# Nanobody substitutions against a Bacillus PqqD family protein

The target is a PqqD family protein from Bacillus.

Target sequence: MNIKQPNIIRNIKLTESDDEGVLLDIENGTYYGLDEVGLDIWKLIEQKKGFDDILKIISETYNTSHYEVIRDIEIFLKELKNKGLISWS

Starting nanobody, numbered sequentially along its chain: EVQLVESGGGLVQAGGSLRLSCAASGSTFSIREMGWYRQAPGKQRVVVASITRTRLKYYSNSVKGRFTISRDNAKNTVYLQMNSLKPEDTAVYYCWLETEDGDDYWGQGTQVTVSS

Predicted complex (target, then binder):
Amino acid sequence: MNIKQPNIIRNIKLTESDDEGVLLDIENGTYYGLDEVGLDIWKLIEQKKGFDDILKIISETYNTSHYEVIRDIEIFLKELKNKGLISWS
Amino acid sequence: EVQLVESGGGLVQAGGSLRLSCAASGSTFSIREMGWYRQAPGKQRVVVASITRTRLKYYSNSVKGRFTISRDNAKNTVYLQMNSLKPEDTAVYYCWLETEDGDDYWGQGTQVTVSS
């Protein structure tokens, strides 16, 4: 709800294949997988997009209801924060 | 009051594939994360893979690139596709989930045996 600007706080290498992504935390060697939507959101975070821009771009890309997209994006960002991959302001 | 039922284990030749599934029942609206652990004879139970509500996935390094986890939120079911199986993958595989309250639930386990 209070997310304005997500920021990556780990040294992450992204590898993409077939609309999916793999995140490698270089310092920990930890490996995470992203589906198509998660990959799109991660790339927008890398581009320093704020939450409102992420919401707009994802809503348009997937032609989904604005309300459902807000909740799903918020949950995903909280999951990334819980894994220690991002923070926000 | 959450119950987990695993299926899909068995005996397979090295290089082969198996698909595990695990269905959660009971009070499932509060599930935060689901996944798989395994325990080889004489060893500790260790994480294999997990998947969050929005499908953020984690894999142990030992199975990276060979195993794929997925989740059907409507059915509260988690799947583990295991490819390129090796004898060292032989273990009892346990379905696991964590609720929003931080409680853990475990299945009874399913045996996976990979013969050389």

All structures and binding outcomes here come from computation, not measurement.

## Mutant 1

With phenylalanine in place of Leu56 and arginine in place of Tyr59, both in the nanobody's CDR2, the predicted verdict for binding is severe impairment. In the starting design, Leu56 rests against target Glu79 and Leu80, while Tyr59 shares a backbone hydrogen bond with target Tyr31. The mutant cannot be placed reliably on the target, and the two effects cannot be separated. The starting design remains the current lead.

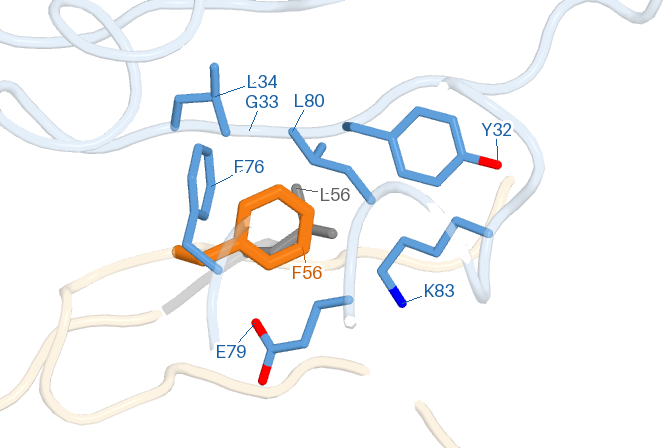
Phenylalanine (orange) in place of Leu56 (gray), with target residues including Tyr32, Glu79 and Leu80 in blue. Only one of the repeated predictions is pictured each time, with dashes for its possible hydrogen bonds; a bond that most other predictions lack is treated as absent in the text.

## Mutant 2

The mutant with phenylalanine in place of Thr54 and threonine in place of Arg55 behaves in the model as a badly compromised binder. In the current lead's CDR2, Thr54 lies against the target helix at Ile75, Phe76 and Glu79 and hydrogen-bonds to that glutamate, while Arg55 forms a salt bridge with target Asp35. No dependable complex emerges, possibly because a phenyl ring is too bulky at 54 and lacks threonine's hydroxyl.

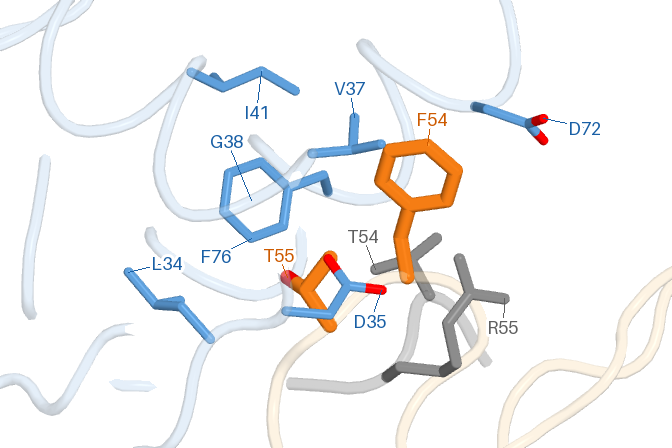
Phenylalanine in place of Thr54 and threonine in place of Arg55, with target Asp35, Asp72 and Phe76.

## Mutant 3

Modelling isoleucine in place of Thr54 with phenylalanine in place of Leu56 suggests far poorer binding to the target. Both original residues touch target Glu79, and the mutant's position is too uncertain to assign new contacts. Isoleucine keeps threonine's branching but loses its hydroxyl, and phenylalanine adds bulk, so either could disturb the fit against the helix.

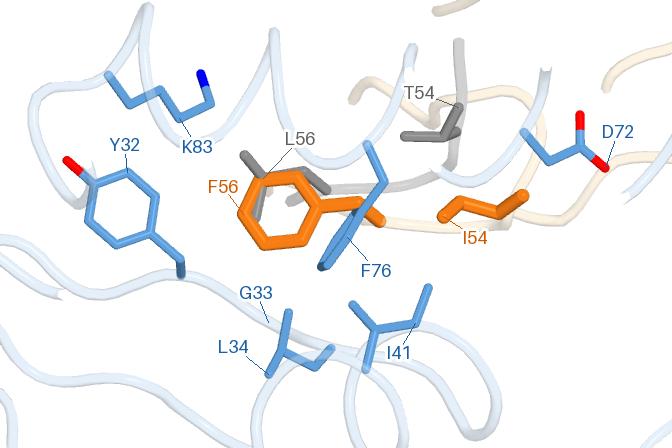
Isoleucine in place of Thr54 and phenylalanine in place of Leu56, with target Tyr32, Asp72 and Phe76.

## Mutant 4

Introduce aspartate in place of Thr54 and valine in place of Leu56, and what you get is a steep decline in predicted binding. The model finds no convincing arrangement. Aspartate would bring a negative charge beside target Glu79, where threonine makes a hydrogen bond, and the shorter valine may fail to reach target Leu80.

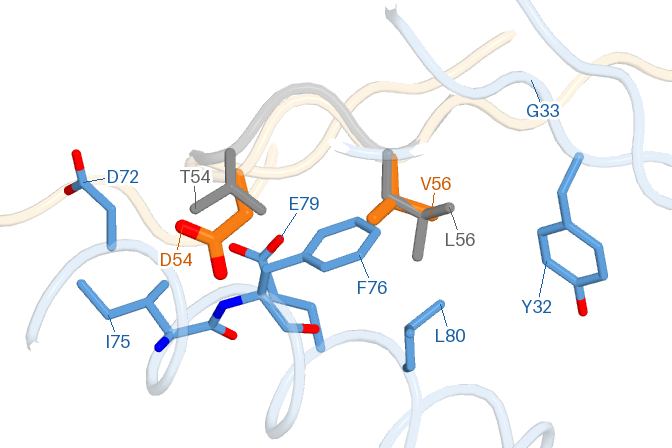
Aspartate in place of Thr54 and valine in place of Leu56, laid onto the earlier design's pose beside target Phe76, Glu79 and Leu80.

## Mutant 5

In silico, affinity with aspartate in place of Tyr59 declines sharply relative to the current lead. Tyr59 bonds to target Tyr31 through its backbone, which aspartate could in principle also do, yet the mutant has no well-defined binding mode. The side chain therefore seems to matter, perhaps because an aromatic residue supports strand geometry better than aspartate does.

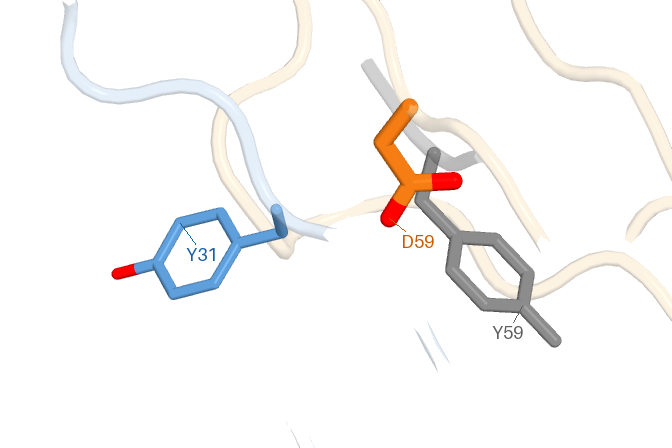
Aspartate in place of Tyr59, with target Tyr31.

## Mutant 6

Assessed for binding, the mutant with serine in place of Thr54 and asparagine in place of Asp101 is predicted to bind more strongly than the current lead. Ser54 keeps both hydrogen bonds to target Glu79 and the contact with Phe76, but gives up threonine's packing against Ile75 and Glu79. The salt bridge from Arg55 to target Asp35 also disappears. Position 101, in CDR3, has no consistent target contact before or after.

A smaller hydroxyl-bearing residue may sit more comfortably against the helix, though neither substitution is tested alone. Both are carried forward.

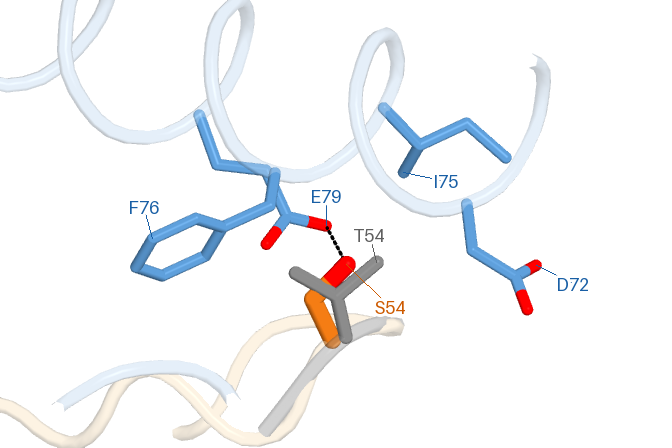
Serine in place of Thr54, with target Asp72, Ile75, Phe76 and Glu79.

## Mutant 7

If tyrosine in place of Leu56 and asparagine in place of Lys57 are introduced, the computed verdict is severe impairment. In the current lead, Leu56 nestles among target Tyr32, Glu79 and Leu80, and its CDR2 neighbor Lys57 lies against target Gly33, bonded backbone to backbone. The mutant yields no trustworthy complex. A large ring with a polar tip may not fit leucine's space, although asparagine could also weaken the strand pairing.

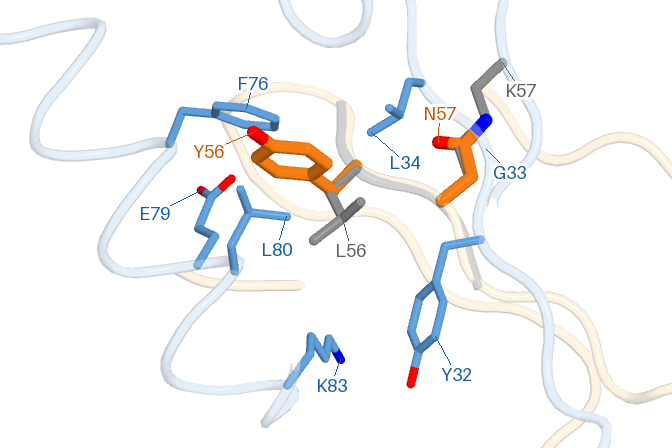
Tyrosine in place of Leu56 and asparagine in place of Lys57, laid onto the earlier design's pose beside target Tyr32, Gly33 and Leu80.

## Mutant 8

The mutant with valine in place of Ile31 and asparagine in place of Arg32 behaves as an improved binder in the prediction. Neither CDR1 position touches the target consistently, before or after. In the nanobody's framework, Asn61 gains a contact with target Gly29, and Lys64 loses one with target Tyr31. These shifts do not clearly explain the gain. Both substitutions join the current lead.

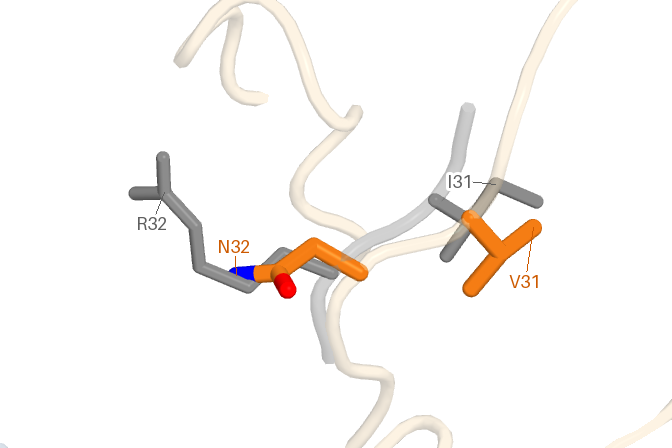
Valine in place of Ile31 and asparagine in place of Arg32, with no target residue near enough to draw.

## Mutant 9

Evaluating valine in place of Leu56 with aspartate in place of Tyr59 suggests much poorer predicted binding. In the current lead, Tyr59 leans on target Tyr31 as well as bonding to its backbone, and Leu56 spans target Tyr32, Glu79 and Leu80. The mutant's placement is unresolved. Both substitutions remove nonpolar surface, and Mutant 5 suggests that the aspartate could be enough to cause the loss.

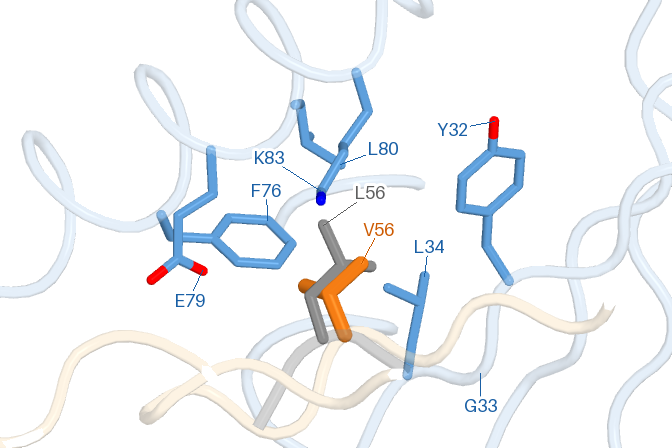
Valine in place of Leu56, with target Tyr32, Phe76, Glu79 and Leu80.

## Mutant 10

Put phenylalanine in place of both Leu56 and Tyr59, and the result is a large drop in modelled binding. With no reliable complex, the fate of their contacts along the target's strand and helix is unknown. Position 59 loses only a hydroxyl, whereas 56 gains a rigid ring between target Tyr32 and Leu80, making it the likelier cause.

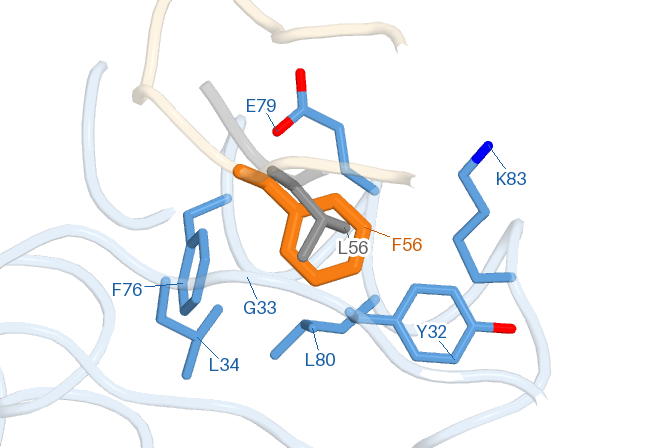
Phenylalanine in place of Leu56, with target Tyr32, Leu34, Phe76 and Leu80.

## Mutant 11

Computed affinity with isoleucine in place of Arg55 falls far below that of the current lead. In that design, Arg55 lies against target Asp35 and once again forms a salt bridge with it. The mutant has no clear docking position. The lost charge is one possible reason, but a hydrophobic, beta-branched side chain may itself be unsuitable in this loop beside an acidic residue.

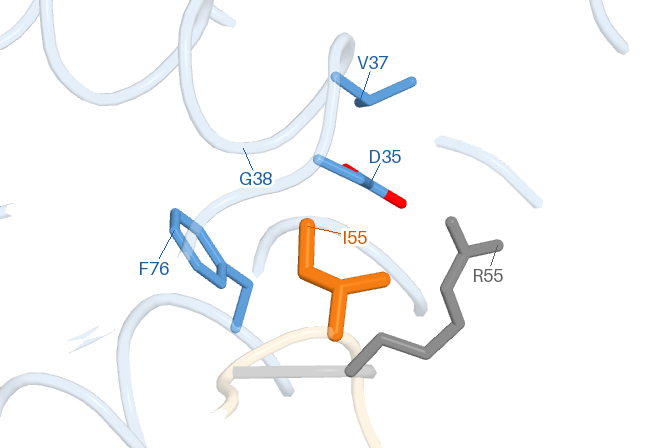
Isoleucine in place of Arg55, with target Asp35, Val37, Gly38 and Phe76.

## Mutant 12

When binding is assessed for methionine in place of Ser50, the mutant is expected to bind much less strongly than the current lead. Ser50, in CDR2, only grazes target Lys83, and methionine makes no lasting target contact. Lys64 regains target Tyr31, while Asn61 loses target Gly29. The longer side chain may shift how the nanobody sits, but the contacts do not explain so large a loss.

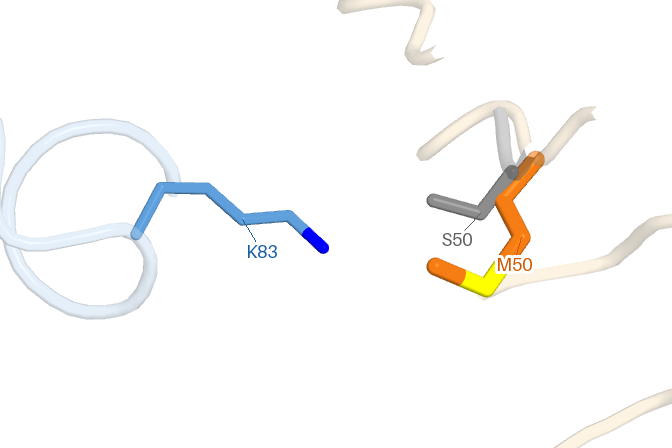
Methionine in place of Ser50, with target Lys83.

## Mutant 13

With isoleucine in place of Leu56 and leucine in place of Lys57, the predicted verdict is major impairment. Ile56 keeps leucine's partners and adds target Leu34 and Phe76, and Leu57 preserves both interactions with target Gly33. Farther along, Tyr59 no longer rests against target Tyr31, which Lys64 now touches, and Asn61 loses target Gly29. Extra contacts at one spot may thus come at the expense of the fit along the strand.

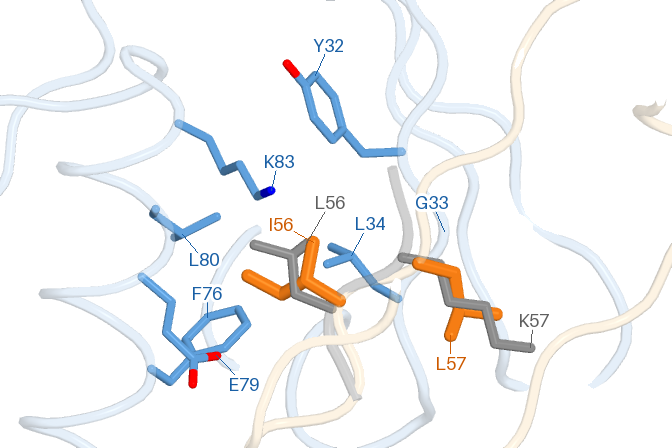
Isoleucine in place of Leu56 and leucine in place of Lys57, with target Tyr32, Gly33, Leu34 and Phe76.

## Mutant 14

The mutant with asparagine in place of Ser50 and phenylalanine in place of Tyr58 behaves computationally as a compromised binder. Asn50 gains a hydrogen bond to target Lys83, and Phe58, in CDR2, keeps tyrosine's contacts with target Thr30 and Tyr32. The contacts do not account for the decline, which could reflect added bulk at 50 or the missing hydroxyl at 58.

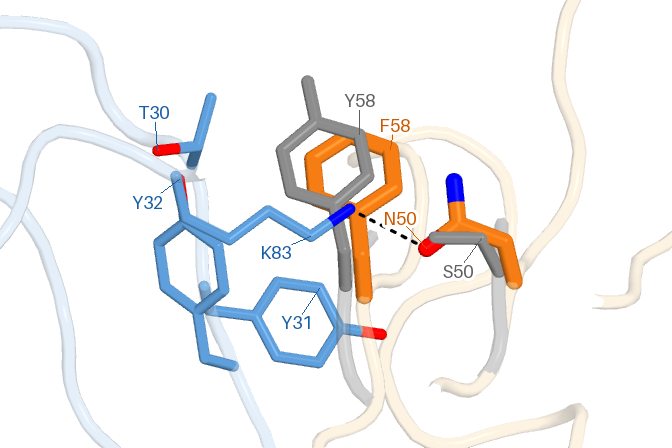
Asparagine in place of Ser50 and phenylalanine in place of Tyr58, with target Thr30, Tyr32 and Lys83.

## Mutant 15

Modelling serine in place of Arg55 suggests better binding to the target. Arginine's salt bridge and packing with target Asp35 give way to glancing contacts with target Gly33 and Asp35. The salt bridge thus appears dispensable, and isoleucine's failure here more likely reflects its shape or hydrophobicity. A small polar residue may let the loop settle more easily. Ser55 is carried forward in the current lead.

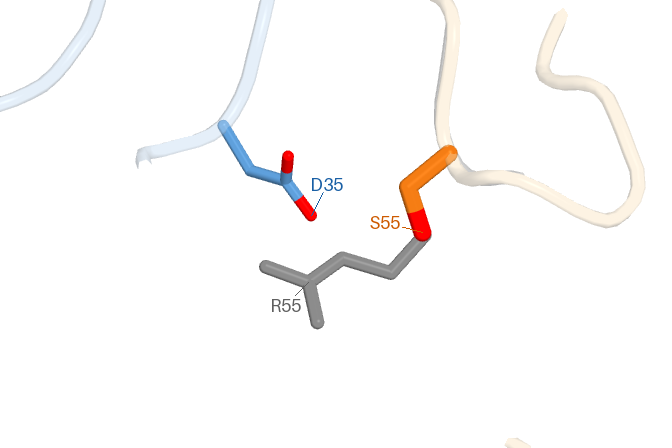
Serine in place of Arg55, with target Asp35.

## Mutant 16

Introduce alanine in place of Lys57, and there is essentially no shift in predicted binding. Alanine keeps the backbone hydrogen bond and close contact with target Gly33, suggesting that this position works mainly through its main chain. Arg53 loses its backbone bond to target Glu79, and Leu56 loses a contact that the current lead makes with target Phe76, both without evident cost. The substitution is not adopted.

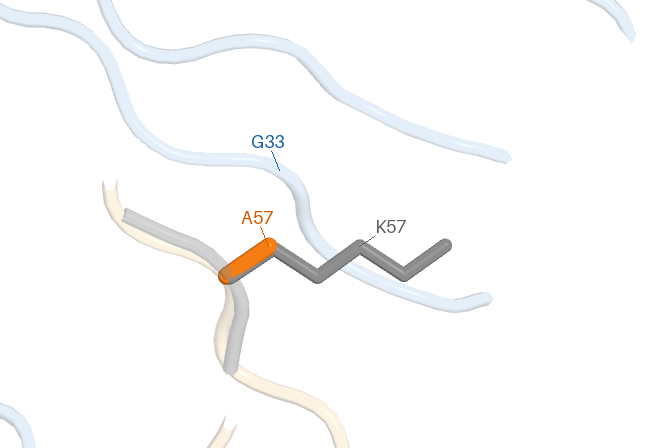
Alanine in place of Lys57, with target Gly33.

## Mutant 17

In silico, affinity with phenylalanine in place of Tyr59 is on par with the current lead. Phe59 retains the backbone bond and packing with target Tyr31, which Lys64 now also touches. The ring appears to matter more than the hydroxyl, supporting the suspicion that Phe56 is the problem in Mutant 10. The current lead keeps Tyr59.

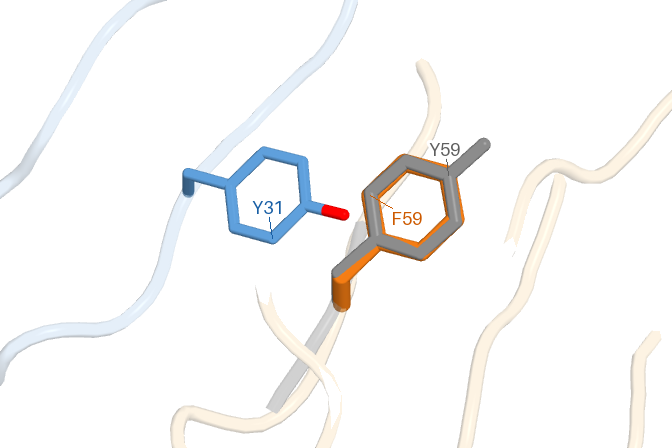
Phenylalanine in place of Tyr59, with target Tyr31.

## Mutant 18

Assessed against the target, the mutant with tryptophan in place of Ser50 and threonine in place of Tyr59 is predicted to bind less strongly than the current lead. Trp50 reaches target Tyr32 and Lys83, but Thr59 only brushes target Tyr31 and loses the backbone bond. Leu56, Tyr58 and Asn61 lose target Phe76, Tyr32 and Gly29, respectively, while Ser55 and Lys64 settle against target Asp35 and Tyr31. The indole may displace Tyr58, and threonine may loosen the strand pairing. Neither is kept.

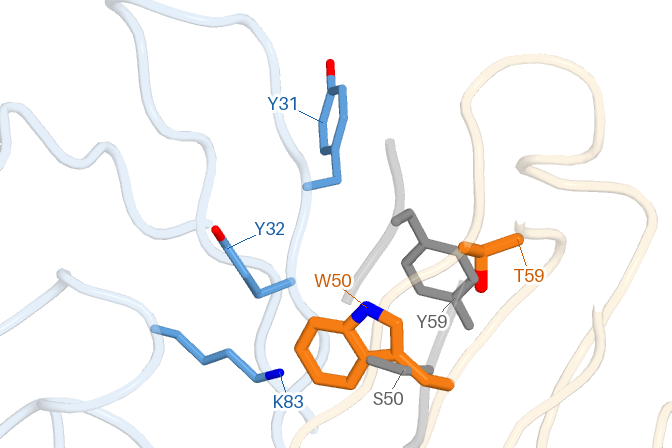
Tryptophan in place of Ser50 and threonine in place of Tyr59, with target Tyr31, Tyr32 and Lys83.

## The final design and what the target favors

The best design is Mutant 15, predicted to bind far better than the starting nanobody. It carries Val31, Asn32, Ser54, Ser55 and Asn101.

Final sequence: EVQLVESGGGLVQAGGSLRLSCAASGSTFSVNEMGWYRQAPGKQRVVVASITRSSLKYYSNSVKGRFTISRDNAKNTVYLQMNSLKPEDTAVYYCWLETENGDDYWGQGTQVTVSS

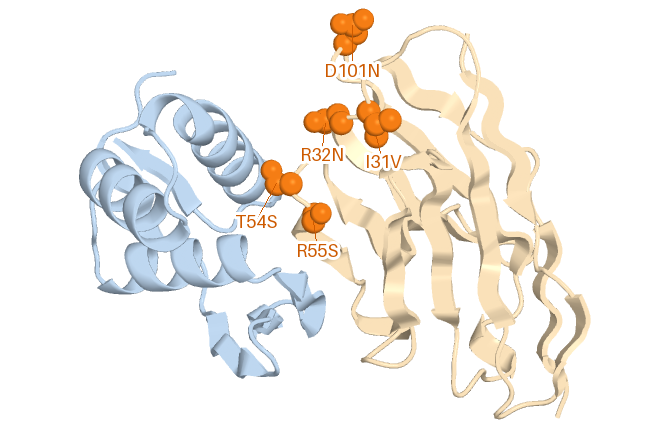
The whole final complex, with the target in pale blue, the nanobody in pale orange and side chains that differ from the start as orange spheres.

The predictions favor an interface carried by CDR2, which meets both a strand and a helix of the target. Along the strand, nanobody residues 57 and 59 pair their backbones with target Gly33 and Tyr31, while Tyr58 covers target Thr30 and Tyr32. Position 57 accepts lysine or alanine, and 59 favors an aromatic ring, with or without a hydroxyl.

Along the helix, the favored design offers target Glu79 hydrogen bonds from the small hydroxyl-bearing Thr52 and Ser54, and offers target Lys83 a salt bridge from the nanobody's Glu33. Leucine at 56 links the two surfaces. Every mutant replacing it fares far worse, though each also carries another substitution. At 55, serine is preferred even to a salt-bridging arginine. The substitutions at 31, 32 and 101 accompany gains, but their individual roles are unknown.

The predictions argue against aspartate at 59, isoleucine at 55 and methionine at 50. Less certainly, because the evidence comes from paired substitutions, they also disfavor other enlargements at 50 and hydrophobic or acidic residues at 54. Overall, they favor preserving the strand pairing and the close fit against the helix over adding contacts with larger side chains.